Scientist: The target is a plasmid stabilization protein from Sphingomonas: MSRARWTRKAQQDLAAIDEYYADLSPACADRVGDAAIAAGGFLARNPFAGPQIEGMNARTWRVGQAPYLLVYRPDADGVSILRIVHGSTDWQGMPI

The starting antibody Fv, numbered sequentially along each chain, is: VH: QVQLVQSGAEVKKPGASVKVSCKAFGYTFTNHYIHWVRQAPGQGLEWVGWINAGNGDTKYAQKFQGRVTMTRDTSISTAYMELSRLRSDDTAVYYCARSRPVSPFSLGNVWGQGTMVTVSS VL: DIQMTQSPSSVSASVGDRVTIACRASQDIEFDLNWYQQRPGKAPQLLIYAADKLPSGVPSRFSGSGSGTDFTLTINSLQPEDFATYYCQQSYDSPVTFGGGTKLEIK

Modelled complex:
């Protein structure tokens, strides 16, 4: 019954990762995507595992083996994955 | 490197069947959907259907329902499309392409090289 | 099914020209539209995703715009390698559907 819903922005963020690595390391894109999806499944079963972002109705979760974070929110039957952001960017200014 | 490699060209007579393969390299095959898209000579792109490489679930375009079967063998990271009761208007290049389950309808940047299937009497 | 109507079916243009290709969906598909470039004998290659996003490696002379039902691909300052066929593809729902294609030819 627990589920991870990926918003359109989160889906676009995943697509952007794929396209960023298309010329560099397509295998890296796949590893990041696989880790992000696995993290979403984990968060759906553990909605409050990630720390809350100060001043936002959202939480973060580290994507396994990569410098990416999921920005997510618990909901009635799991989580909504709002964004995938690179940890080194100024992501807190981004719309969710 | 991430790629999809398809089986070679086929020539068939009307009424026969063809089975095209699509072998995945460089990524986790079972975490993606494989779509099949065909293109008749000089024509546009036409979606045939998809298979979830992880669980084997399929969906076919209405036009092909009853004539197409999509399967996969996870042990060799290979998807298959079989089209039966072939007719001359099935002559086309058949492509495989992958998508992620979270955005299943977005065919991305990873496509096979295409397989020409010619149906002639 | 979501029908994608692409126009024009062909364009004859010169190097340096600005070319605009239109794609219309039969229902609101929000921003869920991809554009592909296809050279003869080759598989389609992703050019634009999510209506207006450029993958890395795609030249900035390509741009996409639109939302809802009406979408445009624009090529500014056409180059010799841009002579190909272009397809739009809705990524909103199944069955996956494509526009009829626009063949861009050198004048």
């Amino acid at each position: 019954m627990s589920r991870a819903r990926w918003t359109r922005k989160a889906q676009q963020d995943l697509a952007a990762i794929d396209e960023y690595y298309a010329d560099l390391s397509p295998a890296c894109a796949d590893r990041v995507g696989d880790a992000a999806i696995a993290a979403g499944g984990f968060l759906a079963r553990n909605p409050f595992a990630g720390p809350q972002i100060e001043g936002m109705n959202a939480r973060t979760w580290r994507v396994g083996q990569a410098p990416y974070l999921l920005v997510y929110r618990p909901d009635a039957d799991g989580v909504s994955i709002l964004r995938i952001v690179h940890g080194s960017t100024d992501w807190q200014g981004m719309p969710i | 490197q991430v790629q999809l490699v398809q089986s070679g060209a086929e020539v068939k007579k009307p009424g026969a069947s063809v089975k095209v393969s699509c072998k995945a390299f460089g990524y986790t095959f079972t975490n993606h959907y494989i779509h099949w898209v065909r293109q008749a000579p000089g024509q546009g792109l036409e979606w045939v259907g998809w298979i979830n490489a992880g669980n084997g679930d399929t969906k076919y375009a209405q036009k092909f329902q009853g004539r197409v079967t999509m399967t996969r063998d996870t042990s060799i990271s290979t998807a298959y499309m079989e089209l039966s009761r072939l007719r001359s208007d099935d002559t086309a290049v058949y492509y495989c392409a992958r998508s992620r389950p979270v955005s299943p309808f977005s065919l991305g940047n990873v496509w096979g090289q295409g397989t020409m299937v010619t149906v002639s009497s | 099914d979501i029908q994608m109507t692409q126009s024009p079916s062909s364009v004859s243009a010169s190097v340096g020209d600005r070319v605009t290709i239109a794609c219309r969906a039969s229902q609101d598909i929000e921003f869920d539209l991809n554009w592909y470039q296809q050279r003869p004998g080759k598989a389609p290659q992703l050019l634009i995703y999510a209506a207006d996003k450029l993958p890395s490696g795609v030249p900035s002379r390509f741009s996409g715009s639109g939302s809802g039902t009406d979408f445009t691909l624009t090529i500014n300052s056409l180059q010799p390698e841009d002579f190909a066929t272009y397809y739009c593809q809705q990524s909103y729902d199944s069955p996956v559907t494509f526009g009829g294609g626009t063949k861009l030819e050198i004048k």

All structures and binding effects here are computed predictions, not laboratory measurements.

Light P55 rests against target E19. Would light P55E tighten or loosen the grip?

Colleague: Loosen it, the predictions say. The candidate has no reliable pose, but repulsion between the new glutamate and target E19 is a plausible cause.

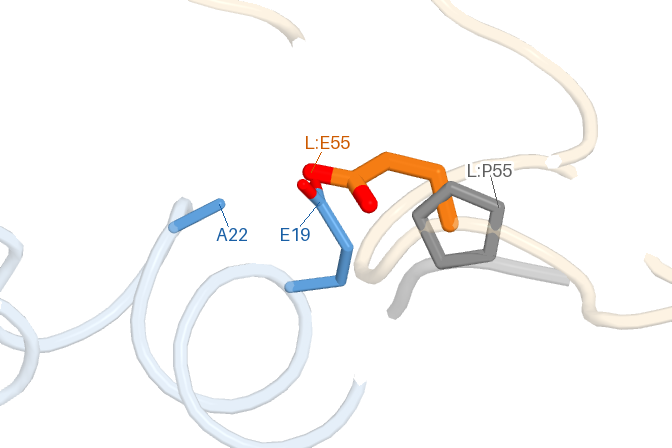
Light P55E near target E19 and A22, with the old side chain gray, the new one orange and target residues blue. Here and below, any dashes link polar atoms that lie close in one sampled model; only those that persist from model to model count as bonds in the text.

Scientist: Light D32 lies against target R8 and forms a salt bridge with it. Does light D32E weaken or strengthen binding?

Colleague: It weakens predicted binding sharply, leaving the pose uncertain. The charge is unchanged, so the extra length may fit poorly in this version of the loop.

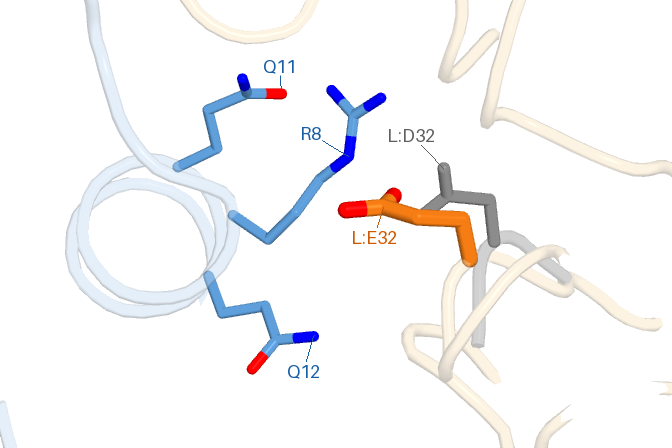
Light D32E near target R8, Q11 and Q12.

Scientist: Heavy R98, in CDR-H3, makes a salt bridge to target D30. Would heavy R98V be worth keeping?

Colleague: No, modelled binding declines steeply. No dependable pose emerges, probably because valine cannot pair with this acidic surface.

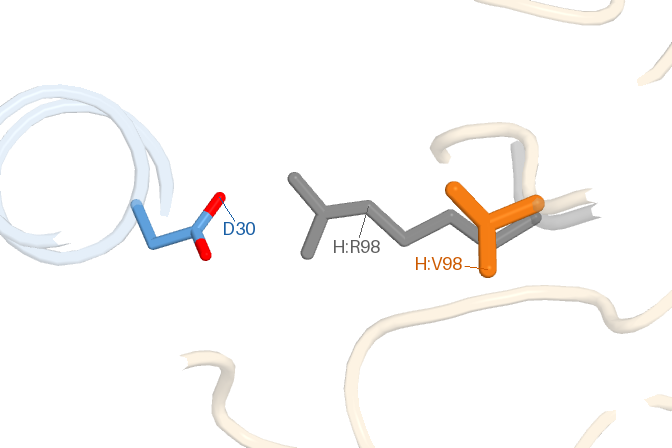
Heavy R98V near target D30.

Scientist: Light F31, in CDR-L1, only grazes target Q12. Would light F31D strengthen the grip?

Colleague: Yes, it strengthens predicted binding and becomes the baseline for further swaps. The aspartate hydrogen-bonds to target Q12, and its charge likely suits nearby target R8 and K9. That apparently outweighs a lost hydrogen bond between heavy T28 and target D34.

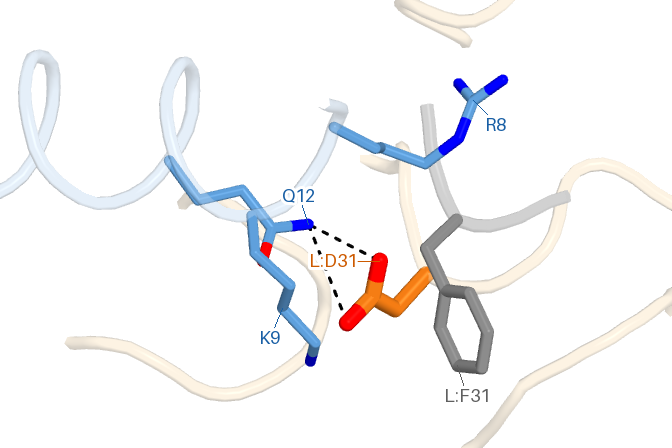
Light F31D near target R8, K9 and Q12.

Scientist: On this baseline, light D32 still pairs with target R8. Would light D32E now tighten or loosen the grip?

Colleague: Neither, by the predictions, so it is left out. Glutamate keeps the packing and salt bridge, though light S56 and G57 lose hydrogen bonds to target D23. Having light D31 next door seems to make the longer side chain tolerable.

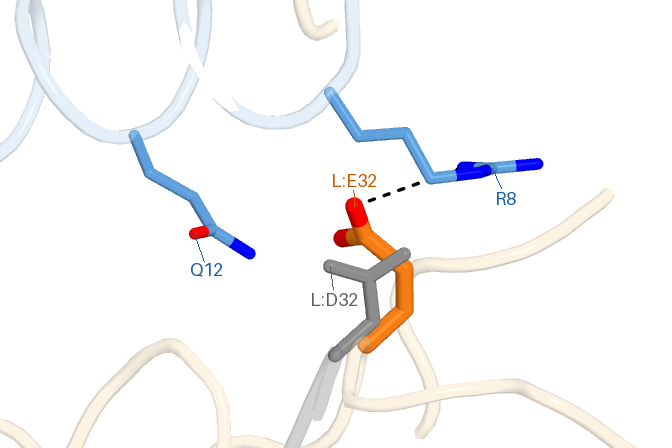
Light D32E near target R8 and Q12.

Scientist: Light E30 also leans on target R8 in a salt bridge. Does light E30D weaken or strengthen binding?

Colleague: Neither; computed binding is steady and the baseline stands. The shorter acid still reaches target R8, which probably suffices, although light S56 loses its hydrogen bond to target D23.

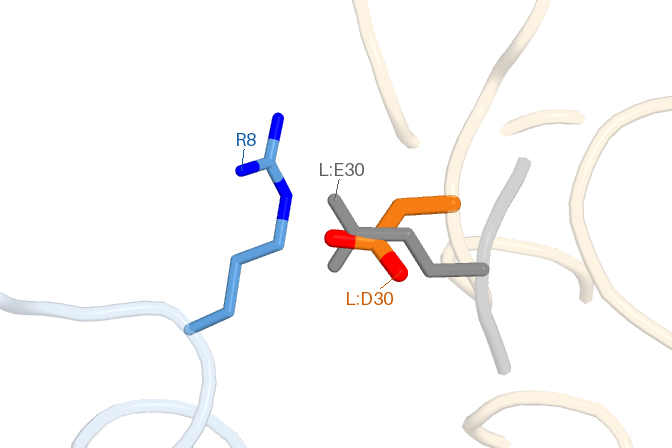
Light E30D near target R8.

Scientist: Heavy R100, in CDR-H3, touches target L14 and G33 and forms salt bridges with target D18, D30 and D34. Is heavy R100N worth adopting?

Colleague: No, predicted binding falls a long way, with no trustworthy pose. A short, neutral asparagine probably replaces neither the charge pairing nor the packing.

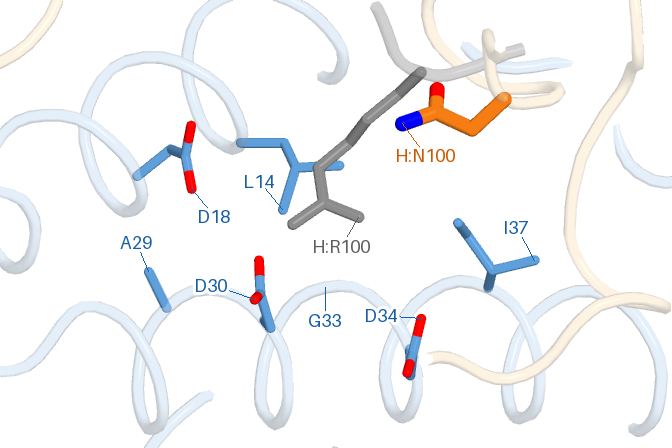
Heavy R100N near target L14, D18, D30, G33 and D34.

Scientist: Light S56, in CDR-L2, hydrogen-bonds to target D23 and, backbone to backbone, to target E19. Would light S56Q strengthen the grip?

Colleague: No, expected binding stays roughly where it is, so serine remains. Glutamine settles against target Y20, perhaps offsetting the loss of those bonds and of the bond from light G57 to target D23.

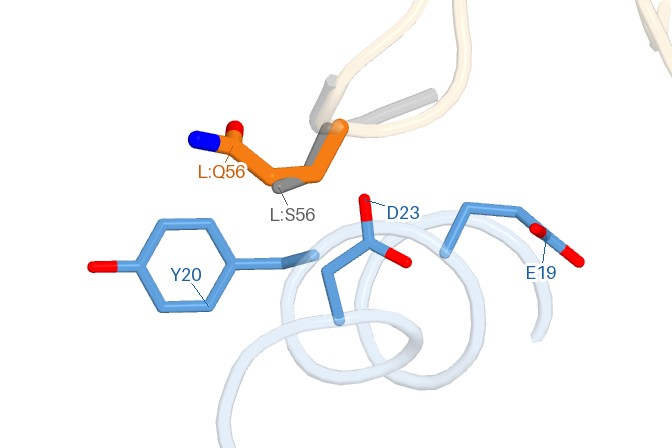
Light S56Q near target E19, Y20 and D23.

Scientist: Light Y49, in the framework, covers target A15, A16 and E19. Would light Y49I tighten or loosen the hold?

Colleague: Neither is predicted, and tyrosine stays. Isoleucine merely brushes target A15 and E19. Hydrogen bonds also disappear from heavy V102 to target Q11 and from light S56 and G57 to target D23. The contacts don't explain why this costs so little.

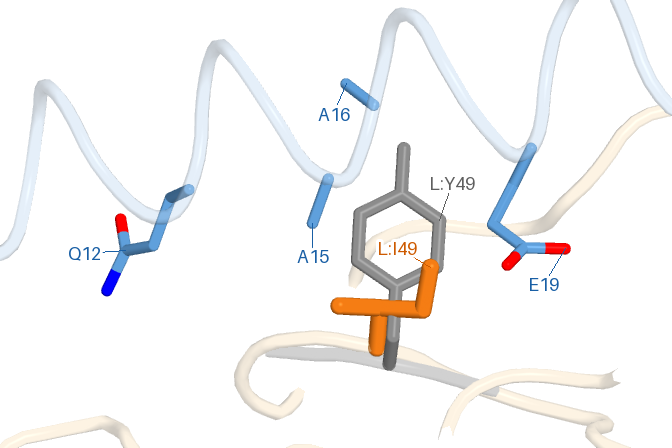
Light Y49I near target A15, A16 and E19.

Scientist: Heavy R98W replaces the arginine paired with target D30. Does that weaken or strengthen binding?

Colleague: It greatly weakens modelled binding, and the pose is unresolved. With small valine and large tryptophan both faring badly, positive charge is probably what matters here.

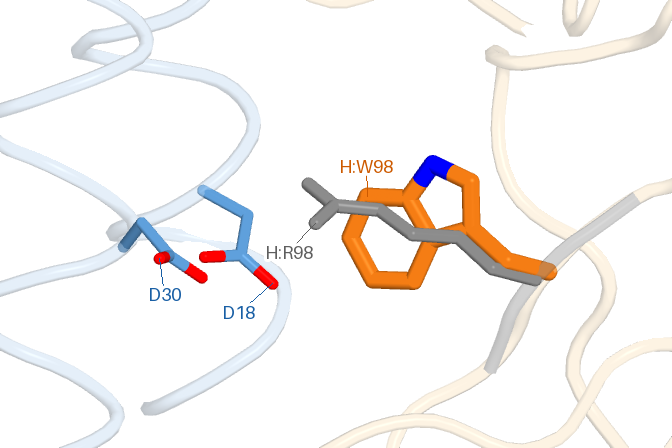
Heavy R98W near target D18 and D30.

Scientist: Heavy A53, in CDR-H2, has no consistent contact with the target. Would heavy A53P be worth keeping?

Colleague: Yes, predicted binding improves, and this candidate becomes the baseline. Proline makes no lasting contact either, so the interface offers no explanation. It might stiffen the loop in a useful shape.

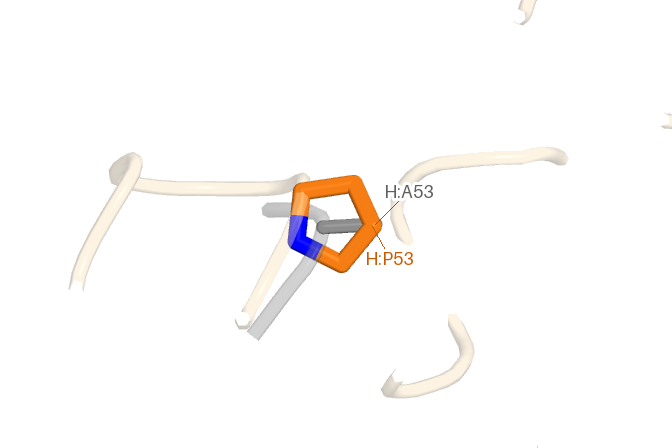
Heavy A53P, with no target residue close enough to draw.

Scientist: Heavy N109, in CDR-H3, skims target E19 and A22. Would heavy N109H strengthen the grip?

Colleague: No, computed binding hardly moves, so the baseline holds. Histidine lies against both and hydrogen-bonds to target E19, while light S56 gains bonds to the backbone of target E19 and Y20. These may only repay the cost of displacing water.

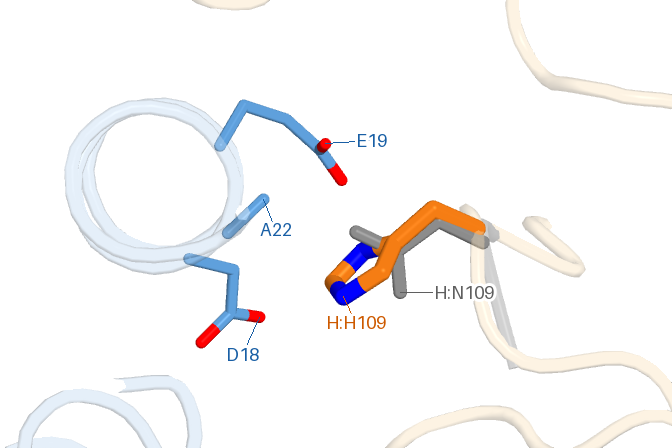
Heavy N109H near target D18, E19 and A22.

Scientist: With heavy P53 in place, light E30 still pairs with target R8. Would light E30D tighten or loosen the grip here?

Colleague: Again the prediction is neither, and glutamate stays. The packing and salt bridge survive, suggesting that either acid serves.

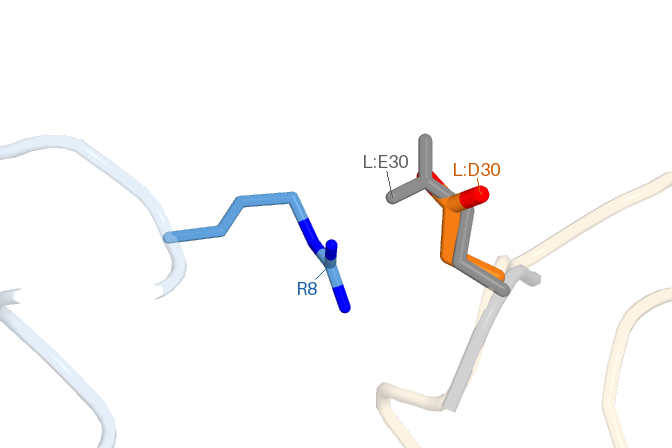
Light E30D beside target R8.

Scientist: Heavy R100 retains its packing and its bridges to target D18, D30 and D34, and hydrogen-bonds to the backbone of target A29. Does heavy R100W weaken or strengthen binding?

Colleague: It strengthens predicted binding greatly, giving a new baseline. Tryptophan lies across a different patch, target A15, D18 and E19, and hydrogen-bonds to that glutamate. Its broad ring probably covers the helix in a way asparagine cannot.

The interface rearranges too, which may contribute. Heavy T28 gains hydrogen bonds to target D30 and D34, heavy N31 meets target I37, and heavy R98 gives up target D30 and pairs with target D18. Heavy V2 leaves target P26, and heavy V102 loses its backbone bond to target Q11.

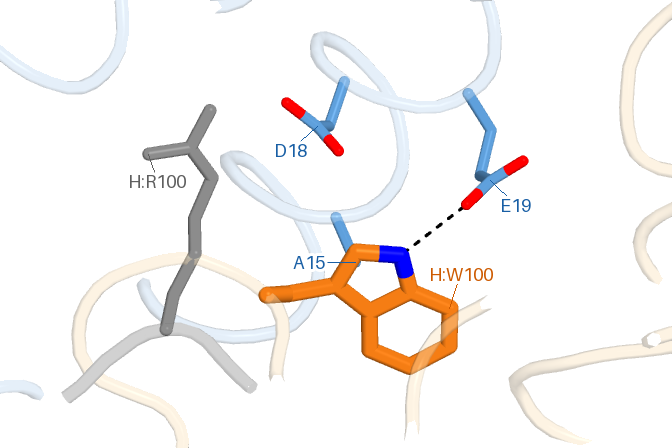
Heavy R100W near target A15, D18 and E19.

Scientist: Neighbouring heavy P101 lightly contacts target L14, D18, G33 and I37. Is heavy P101Y worth adopting?

Colleague: No, expected binding drops severely, and the candidate finds no settled pose. Tyrosine may crowd this spot, or the loop may need proline's rigidity.

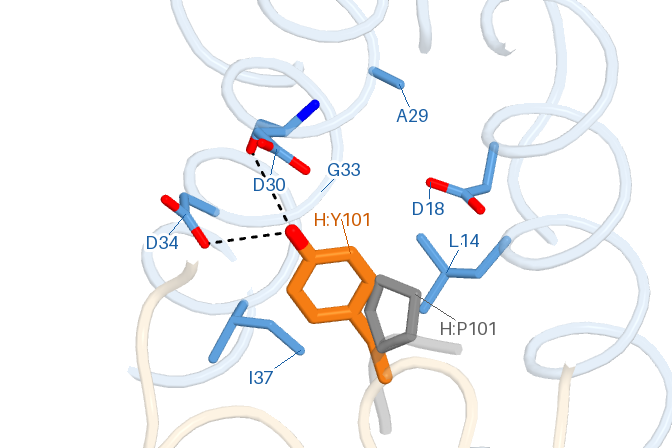
Heavy P101Y near target L14, D18, G33 and I37.

Scientist: Light S56 now sits against target D23 and hydrogen-bonds to it. Would light S56G strengthen the grip?

Colleague: No, modelled binding stays about level, and serine is retained. Glycine scarcely reaches target E19 and D23. In possible compensation, the backbone of light G57 bonds to target D23 and heavy P101 presses against target L14.

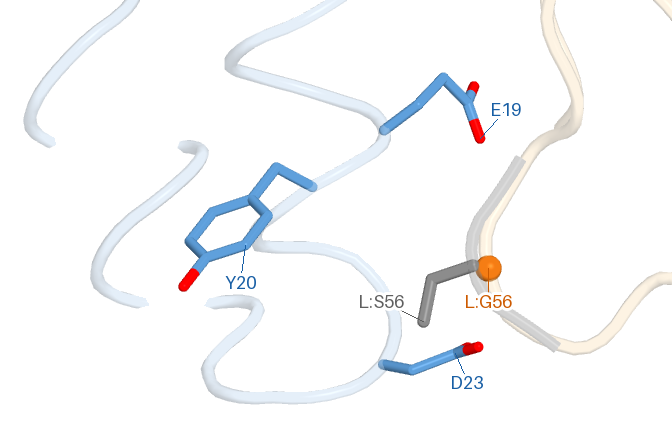
Light S56G near target E19, Y20 and D23.

Scientist: Heavy S103, in CDR-H3, just reaches target Q11. Would heavy S103R tighten or loosen the grip?

Colleague: Loosen it a great deal, the predictions indicate. The arginine and heavy V102 both pack against target Q11, and heavy P101 against target L14. However, heavy N109 loses its hydrogen bond to target E19, and light Y49 its packing with target A15. The bulky, positive side chain may shift the loop or be repelled by nearby target R8.

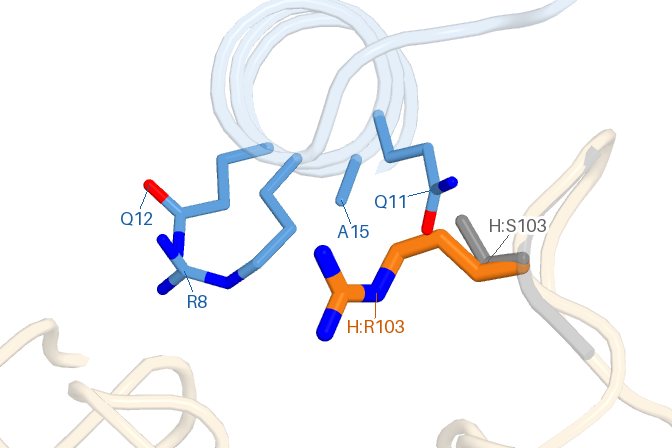
Heavy S103R near target R8, Q11, Q12 and A15.

Scientist: Which candidate comes out best overall?

Colleague: Light F31D + heavy A53P + heavy R100W, which is predicted to bind far better than the start, with a confidently modelled interface. Its sequence is: VH: QVQLVQSGAEVKKPGASVKVSCKAFGYTFTNHYIHWVRQAPGQGLEWVGWINPGNGDTKYAQKFQGRVTMTRDTSISTAYMELSRLRSDDTAVYYCARSWPVSPFSLGNVWGQGTMVTVSS VL: DIQMTQSPSSVSASVGDRVTIACRASQDIEDDLNWYQQRPGKAPQLLIYAADKLPSGVPSRFSGSGSGTDFTLTINSLQPEDFATYYCQQSYDSPVTFGGGTKLEIK

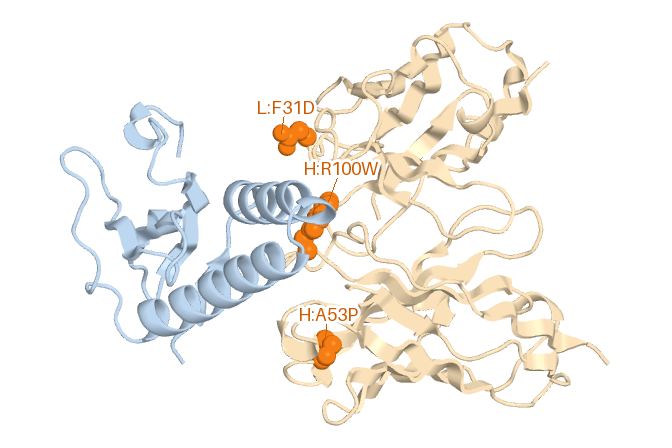
The whole final complex, with the target pale blue, the binder pale orange and side chains that differ from the start as orange spheres.

Scientist: What does this target want from a binder?

Colleague: The predictions favor acids at light 30, 31 and 32, facing target R8 and Q12. Either acid suits light 30, while aspartate is the safer choice at light 32. In CDR-H3 they favor arginine at heavy 98 to meet a target aspartate, and tryptophan at heavy 100 over target A15, D18 and E19. Proline at heavy 53 seems to help indirectly.

Heavy V102 supplies hydrophobic contact with target W6, L14 and I37, and heavy T28 and N31 hydrogen-bond to target D34, though no swap tests these. Light 49, light 56 and heavy 109 tolerate the alternatives tried without a predicted gain.

The predictions argue against an acid at light 55, losing the charge at heavy 98, a short polar side chain at heavy 100, and bulky replacements such as tyrosine at heavy 101 or arginine at heavy 103.